The binder covers a surface of the ribosome maturation factor RimM, from Magnetococcales, formed by several β-strands and their adjoining loops. An exposed strand edge runs beside a hydrophobic patch bordered by charged side chains.

The target sequence is: MTDTPEEWISVGRLLGPFGVKGWIRVLSHTDPPDGILDFDDWWVGRSDDGGNPQASQLRQVALLDGESHSRGIVAQLEGIDTPETARLWSGLGIWVPRSALPEPDGDAHYWADMIGCQVVEESGNGLGTVDYLFATGANDVLVVRSEDGKEKLLPFIREVVLTVDVDRKIITVCLMPGM

The starting binder, a 77-residue miniprotein, is: RLYYSSEERSKRKDLFEQAREYVEEEEGDDNVAVVLYIEQKDDKTFIVYYELSNGEQREAEIELDDDYNIVKFKRIR

The predicted pose of the binder on its target:
Amino acid sequence: MTDTPEEWISVGRLLGPFGVKGWIRVLSHTDPPDGILDFDDWWVGRSDDGGNPQASQLRQVALLDGESHSRGIVAQLEGIDTPETARLWSGLGIWVPRSALPEPDGDAHYWADMIGCQVVEESGNGLGTVDYLFATGANDVLVVRSEDGKEKLLPFIREVVLTVDVDRKIITVCLMPGM
Amino acid sequence: RLYYSSEERSKRKDLFEQAREYVEEEEGDDNVAVVLYIEQKDDKTFIVYYELSNGEQREAEIELDDDYNIVKFKRIR
């Protein structure tokens, strides 16, 4: 059992009513966007001034149905069955607890866990800190920023990234073996 | 926290993808095994480090224009 406070992950925001049966438009923060529909429950509350919310500030609602179409994501939530009710919920943020995220398979890691990690070679030589990531068609790429502000772009592949220790915030890499 | 704009991410993605294309063109598509990393030397100058299918490691210097398009490519090693 851990004493770590519940970490809430922002996954979207409720927009306005869709249709006459209480469906509501959703701005998704997940990638792909319809991944927000994979959560059985959403925690909804005010999207306030940037703090991580506390459980008492959120209302848990079941996701009853959802659709992804060319104009975005729409959802049917527990307790929202009219446009008037949907309008009252417009603008609220959507969170899930970190525990609701699926466990990563093998070498898969969430970007949020890697940002801020120290990047070191096997020798212990420091290369900098993960500043951000981007995706290509084949792999994610780490942007590692050294103290002098210069960047290294490291593909997240087995040849380069050896270990990711999210608890210690350390990523170990192999840049050019034998150099 | 420092978040780069979507434009900055797009520029780095374009750089990475272009670099692989140039490396494959220089060595032959079937001869490049992997791009190992790209290192910034100065504002618009980068070095791409890569490995050939035969295990040999190579370096190439890249110069970019303001839109992060490669305008010079020169194998160093």

Every structure and binding outcome here comes from computational prediction, not measurement. In the starting model, the binder's first strand pairs with the target's edge, with backbone hydrogen bonds from binder Ile38 to target Leu153 and from binder Gln40 to target Glu151. Its first helix lies across target Tyr132, Phe134 and Leu153. All substitutions are in the binder.

In the first trial, Tyr4 to Phe together with Leu15 to Lys is expected to weaken binding greatly. Both lie in the first helix. The ring at position 4 moves from target Tyr132 to Trp111, while position 15 trades packing against target Leu153 for a salt bridge with Glu151. Binder Arg9 also loses its hydrogen bond to the backbone of target Leu133. Either substitution could be responsible, and neither is kept.

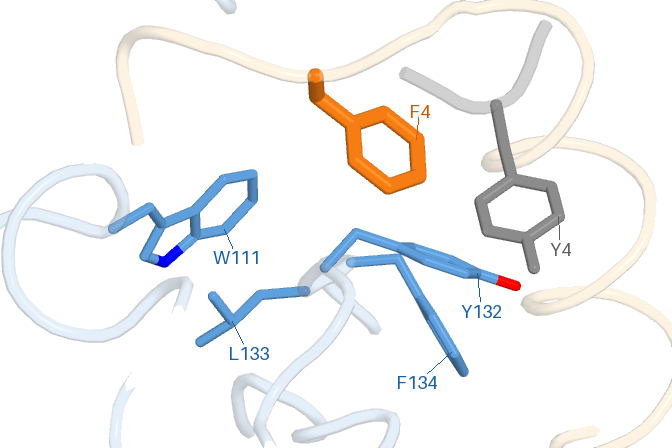
Tyr4 to Phe near target Trp111, Tyr132 and Phe134, with the old binder laid onto the new pose, the old side chain gray, the new one orange and target residues blue. The close-ups each come from a single predicted structure, whose polar contacts are dashed; only those that persist from model to model count as bonds in the text.

With Glu39 to Pro and Glu59 to Ser in place, the binder is predicted to fall far short of the starting design. Glu39, in the first strand, forms a salt bridge with target Lys152, whereas Glu59, in the third, has no steady contact. The variant cannot be placed reliably on the target. Proline removes the charge and may distort the pairing strand, although its effect is not isolated.

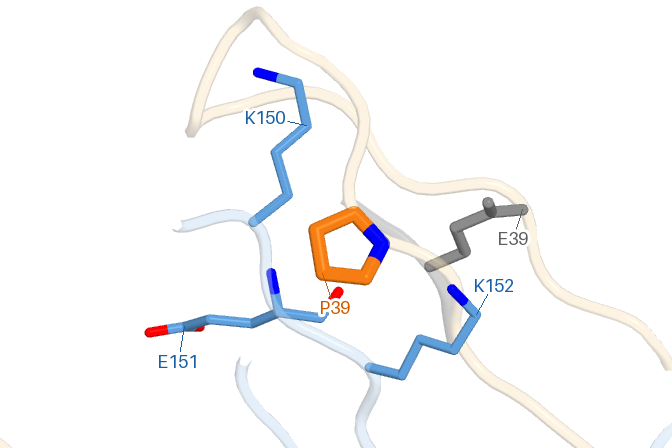
Glu39 to Pro beside target Lys150, Glu151 and Lys152, with the variant laid onto the earlier design's pose.

It would seem that Glu39 to Ile with Asp42 to Val leaves predicted affinity much lower. Asp42, further along the first strand, only grazes target Lys150 beforehand, and again no dependable binding mode emerges. Since isoleucine and valine both suit strands, the loss of negative charge near the target's lysines is a plausible cause.

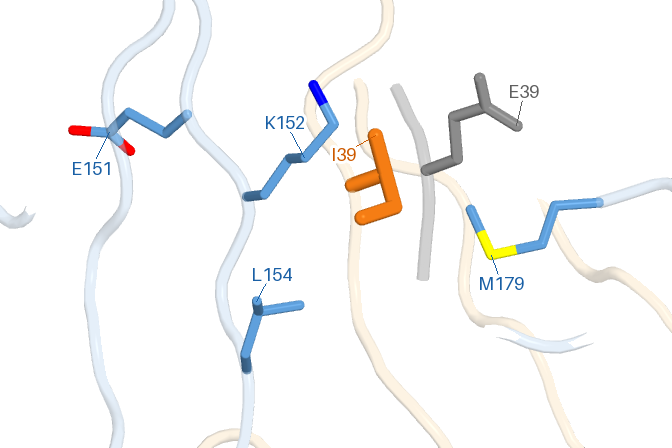
Glu39 to Ile with target Glu151, Lys152, Leu154 and Met179.

Leu15 to Asp, tried alone, is likely a major setback. The leucine rests against target Leu153, and with aspartate there the binder's position becomes uncertain. A short, charged side chain probably suits this hydrophobic contact poorly, and aspartate is also a weak helix former.

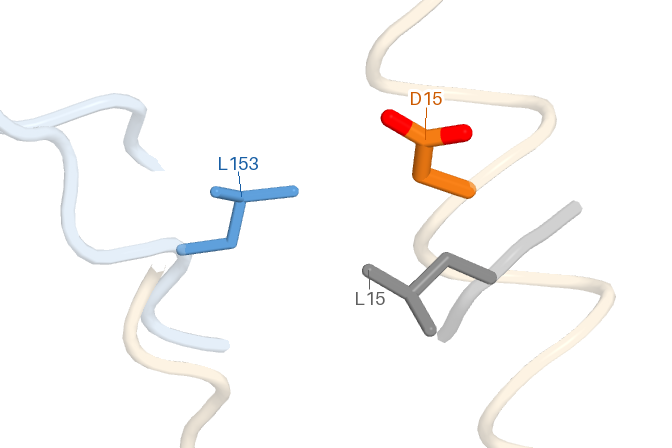
Leu15 to Asp beside target Leu153.

Gln40 to His is expected to reduce binding sharply. The main-chain pairing with target Glu151 survives, but the glutamine's additional hydrogen bond to that backbone disappears, as does its packing against target Lys150 and Glu151. A rigid ring may be unable to lie along these residues as a flexible chain can.

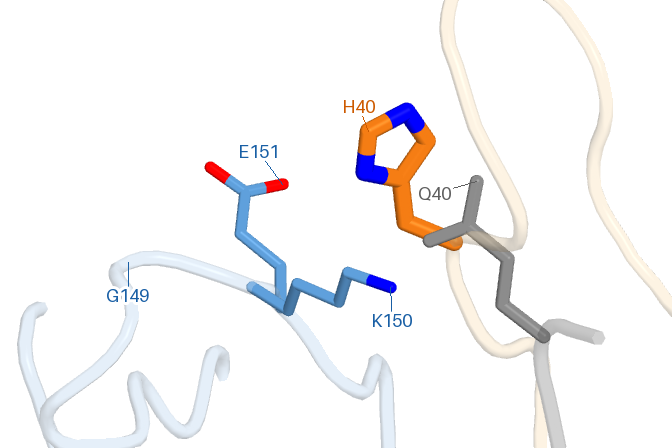
Gln40 to His with target Gly149, Lys150 and Glu151.

With Arg12 to Met in the first helix, the modelled binder appears to underperform the starting design. Methionine preserves the contacts with target Phe134 and Leu153 and removes a like-charge approach to target Arg145, but gives up the salt bridge with target Glu151. The bridge seems to be worth more than the repulsion costs.

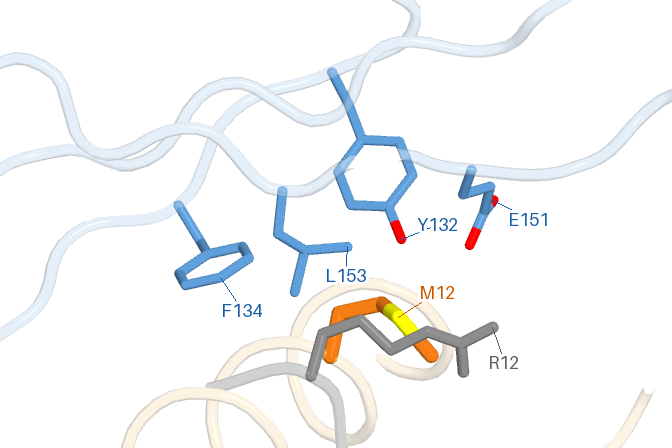
Arg12 to Met among target Tyr132, Phe134, Glu151 and Leu153.

It would seem that Gln40 to Met combined with Phe46 to Trp leaves computed affinity higher. Met40 loses the side-chain hydrogen bond but, unlike histidine, keeps the packing against target Lys150 and Glu151 along with the backbone pairing. In the second strand, Trp46 reaches target Glu151 and Leu153, where phenylalanine has no lasting contact. The larger ring may bury more surface, but the credit cannot be divided. Both substitutions are carried forward in the best design so far.

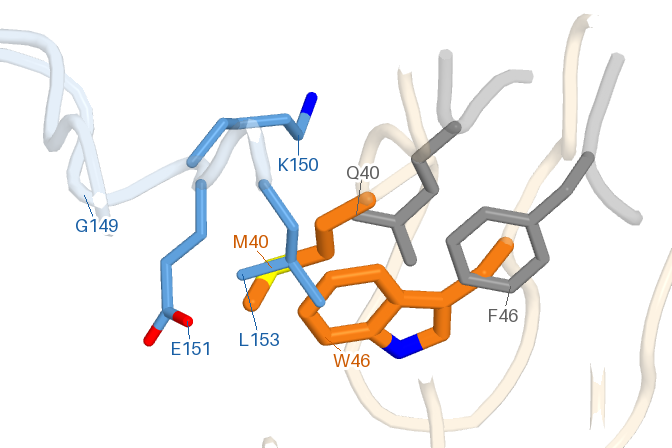
Gln40 to Met and Phe46 to Trp with target Lys150, Glu151 and Leu153.

Leu2 to Asn with Arg9 to Ile is likely a wash. Position 2, in the N-terminal loop, leaves target Thr30 and Leu101 and makes only glancing contacts elsewhere. In the helix, Ile9 retains target Tyr132 but loses Phe134 and the hydrogen bond to Leu133. New contacts from binder Glu17 to target Thr136 and binder Arg20 to target Asn139 may compensate. The pair is not adopted.

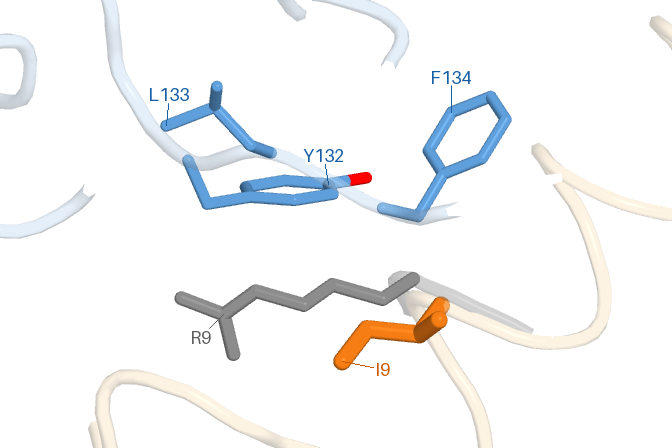
Arg9 to Ile beside target Tyr132, Leu133 and Phe134.

Glu39 to Leu with Gln57 to Val is expected to weaken binding. Leu39 touches target Lys152 but cannot form the salt bridge. Val57, in the third strand, stays against target Met176 but loses the hydrogen bond to the backbone of target Pro177. Each substitution sacrifices a polar interaction, and either loss could account for the decline.

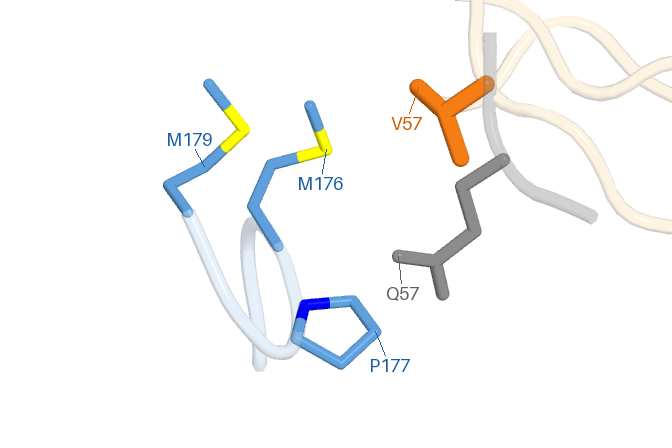
Gln57 to Val near target Met176, Pro177 and Met179.

With Leu36 to Trp in place, the binder is predicted to roughly match the best design so far. This first-strand leucine lies against target Met176 and Pro177. Tryptophan gives up Pro177 but spreads over target Glu159, Val160, Cys174, Leu175 and Met176. The wider contact with these loops brings no evident advantage, and leucine stays.

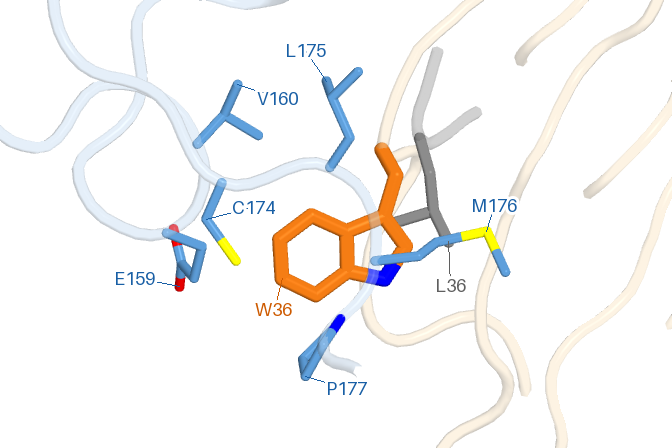
Leu36 to Trp among target Glu159, Val160, Cys174, Leu175, Met176 and Pro177.

It would seem that Arg1 to His with Arg9 to Lys leaves predicted affinity about where it was. The terminal residue gives up target Trp111 and a salt bridge with Asp140, and merely brushes target His29. Lys9 keeps target Tyr132 without the Phe134 contact or the Leu133 hydrogen bond. These arginine interactions therefore seem dispensable here, though neither substitution is carried forward.

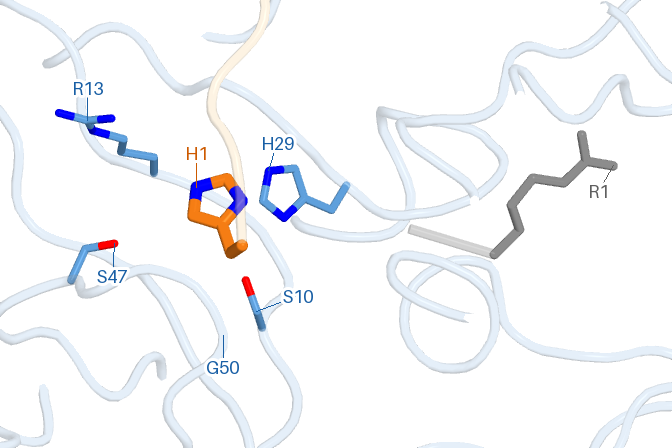
Arg1 to His near target His29, Ser47 and Gly50, with the old binder laid onto the new pose.

Phe16 to Tyr together with Leu36 to Thr is likely to make little difference. From the first helix, Phe16 sits on a patch formed by target Phe134, Thr136, Val141, Leu153 and Pro155, and tyrosine keeps all of these but Pro155. Thr36 holds target Met176 but no longer reaches Pro177, which also loses its hydrogen bond from binder Gln57. Enough of the aromatic packing presumably survives for these losses to be tolerated, and the best design so far is unchanged.

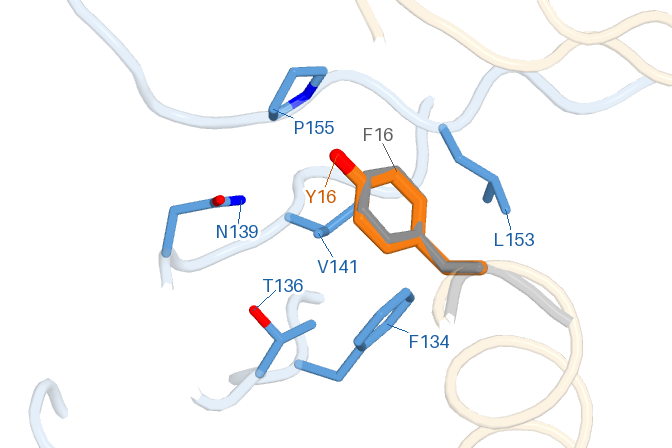
Phe16 to Tyr with target Phe134, Thr136, Val141, Leu153 and Pro155, the old binder being laid onto the new pose.

Arg12 to Tyr with Glu51 to Asp is expected to weaken binding. Tyr12 keeps target Phe134 and Leu153, adds Val143, and meets Glu151 with packing and a hydrogen bond in place of the salt bridge. Position 51, in the second strand, only skims target Pro177 with either side chain. Nearby, binder Trp46 loses its contact with target Glu151, and binder Arg9 its hydrogen bond to target Leu133. This trial does not separate the two substitutions, but together with the methionine result it suggests that position 12 benefits from a positive charge.

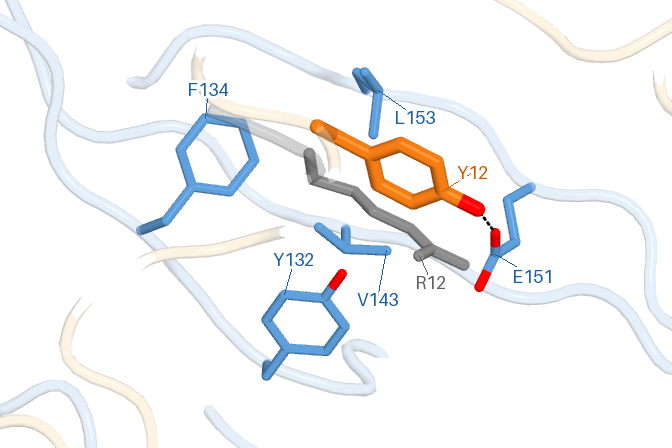
Arg12 to Tyr among target Phe134, Val143, Glu151 and Leu153.

With Leu36 to Tyr in place, the modelled binder appears level with the best design so far. Tyrosine retains target Met176 and Pro177 and adds Glu159, Val160 and Leu175, while binder Glu17, Arg20 and Val34 also gain contacts. As with tryptophan, the extra contacts do not translate into a better prediction, and the substitution is set aside.

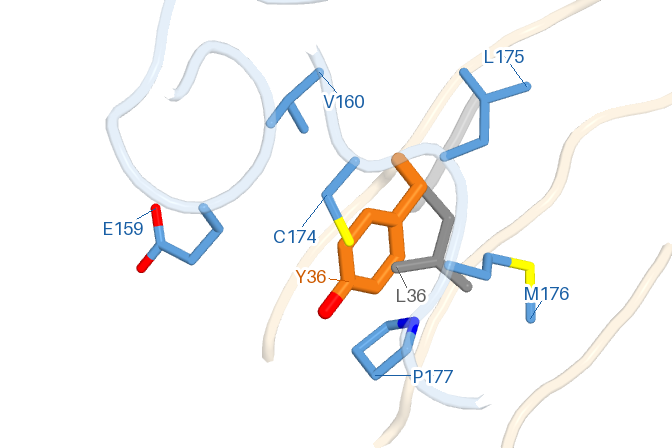
Leu36 to Tyr beside target Glu159, Val160, Leu175, Met176 and Pro177.

It would seem that Arg20 to Val with Val35 to Met leaves computed affinity essentially unchanged. Arg20, in the first helix, lies at the limit of contact with target Thr136, Ala138 and Asn139, and valine makes no persistent contact. In the first strand, Met35 brushes target Pro155 and Ile157 just as the original valine does. Both positions look peripheral, and the pair is not kept.

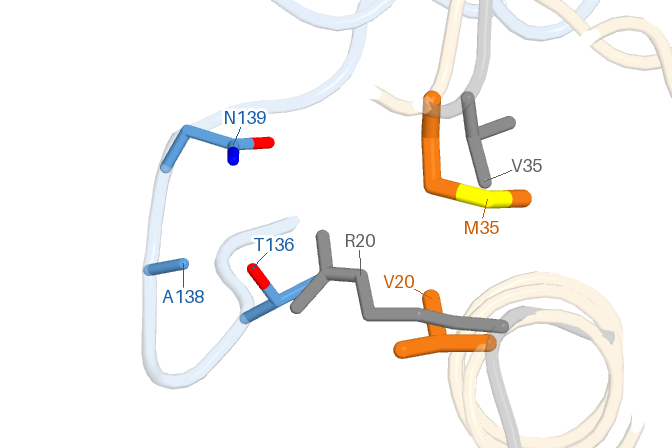
Val35 to Met and Arg20 to Val, with target Thr136, Ala138 and Asn139.

Phe16 to Trp is likely an improvement. Tryptophan touches the same target residues as phenylalanine, namely Phe134, Thr136, Val141, Leu153 and Pro155, so no new partner explains the gain. The broader indole may cover this largely hydrophobic patch more completely, whereas tyrosine adds only a polar hydroxyl to the original ring. Trp16 joins Met40 and Trp46 in the best design so far.

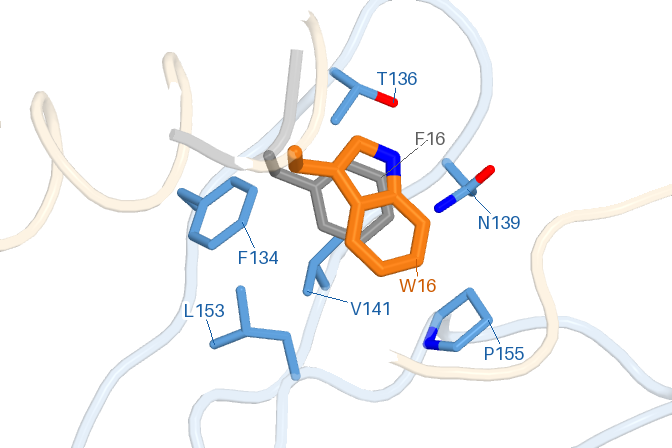
Phe16 to Trp over target Phe134, Thr136, Val141, Leu153 and Pro155.

Leu2 to Asn with Tyr37 to Met is expected to improve binding. Leu2 by now only grazes target His29, and asparagine has no regular partner. In the pairing strand, Met37 keeps the tyrosine's contacts with target Leu154 and Leu175 and exchanges Met176 for Lys152. On either side of it, binder Leu36 gains packing against target Val160 and binder Glu39 against target Lys152. A flexible methionine may let the strand settle more closely, which makes it the likelier contributor, although neither substitution is tried alone. Both are retained.

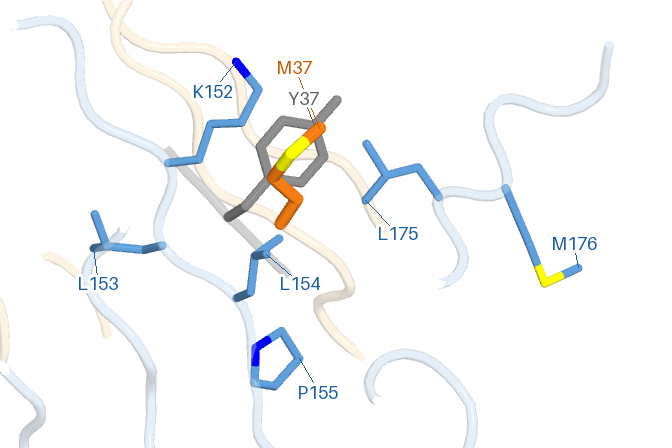
Tyr37 to Met among target Lys152, Leu154, Leu175 and Met176.

The best design overall thus carries Leu2 to Asn, Phe16 to Trp, Tyr37 to Met, Gln40 to Met and Phe46 to Trp. It is predicted to bind far better than the starting design, and its interface is modelled with confidence.

Its sequence is: RNYYSSEERSKRKDLWEQAREYVEEEEGDDNVAVVLMIEMKDDKTWIVYYELSNGEQREAEIELDDDYNIVKFKRIR

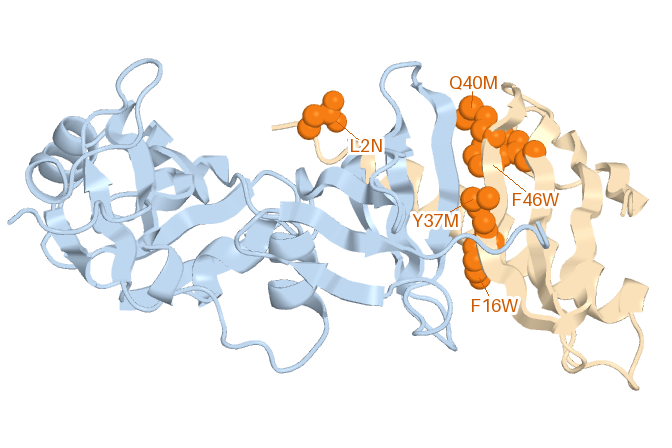
The whole final complex, with the target in pale blue, the binder in pale orange and the side chains that differ from the start as orange spheres.

Against this surface of RimM, the predictions favor a binder that pairs a strand with the target's edge, through the backbones of binder positions 38 and 40, and lays a helix across the adjacent hydrophobic patch. Along the strand they favor glutamate at 39, facing target Lys152, and flexible side chains such as methionine at 37 and 40, with tryptophan at 46 reaching in from the next strand. These preferences rest largely on paired substitutions. In the helix, single substitutions support a large aromatic residue at 16, best of all tryptophan, a hydrophobic leucine at 15 against target Leu153, and arginine at 12, which combines packing with a salt bridge to target Glu151.

Binder positions 1, 2, 9, 20, 35 and 36 appear tolerant of the substitutions tried, and added bulk at 36 brings no predicted gain. What the predictions disfavor is a charge at 15, a histidine ring at 40, and the loss of either the positive charge at 12 or the negative charge at 39.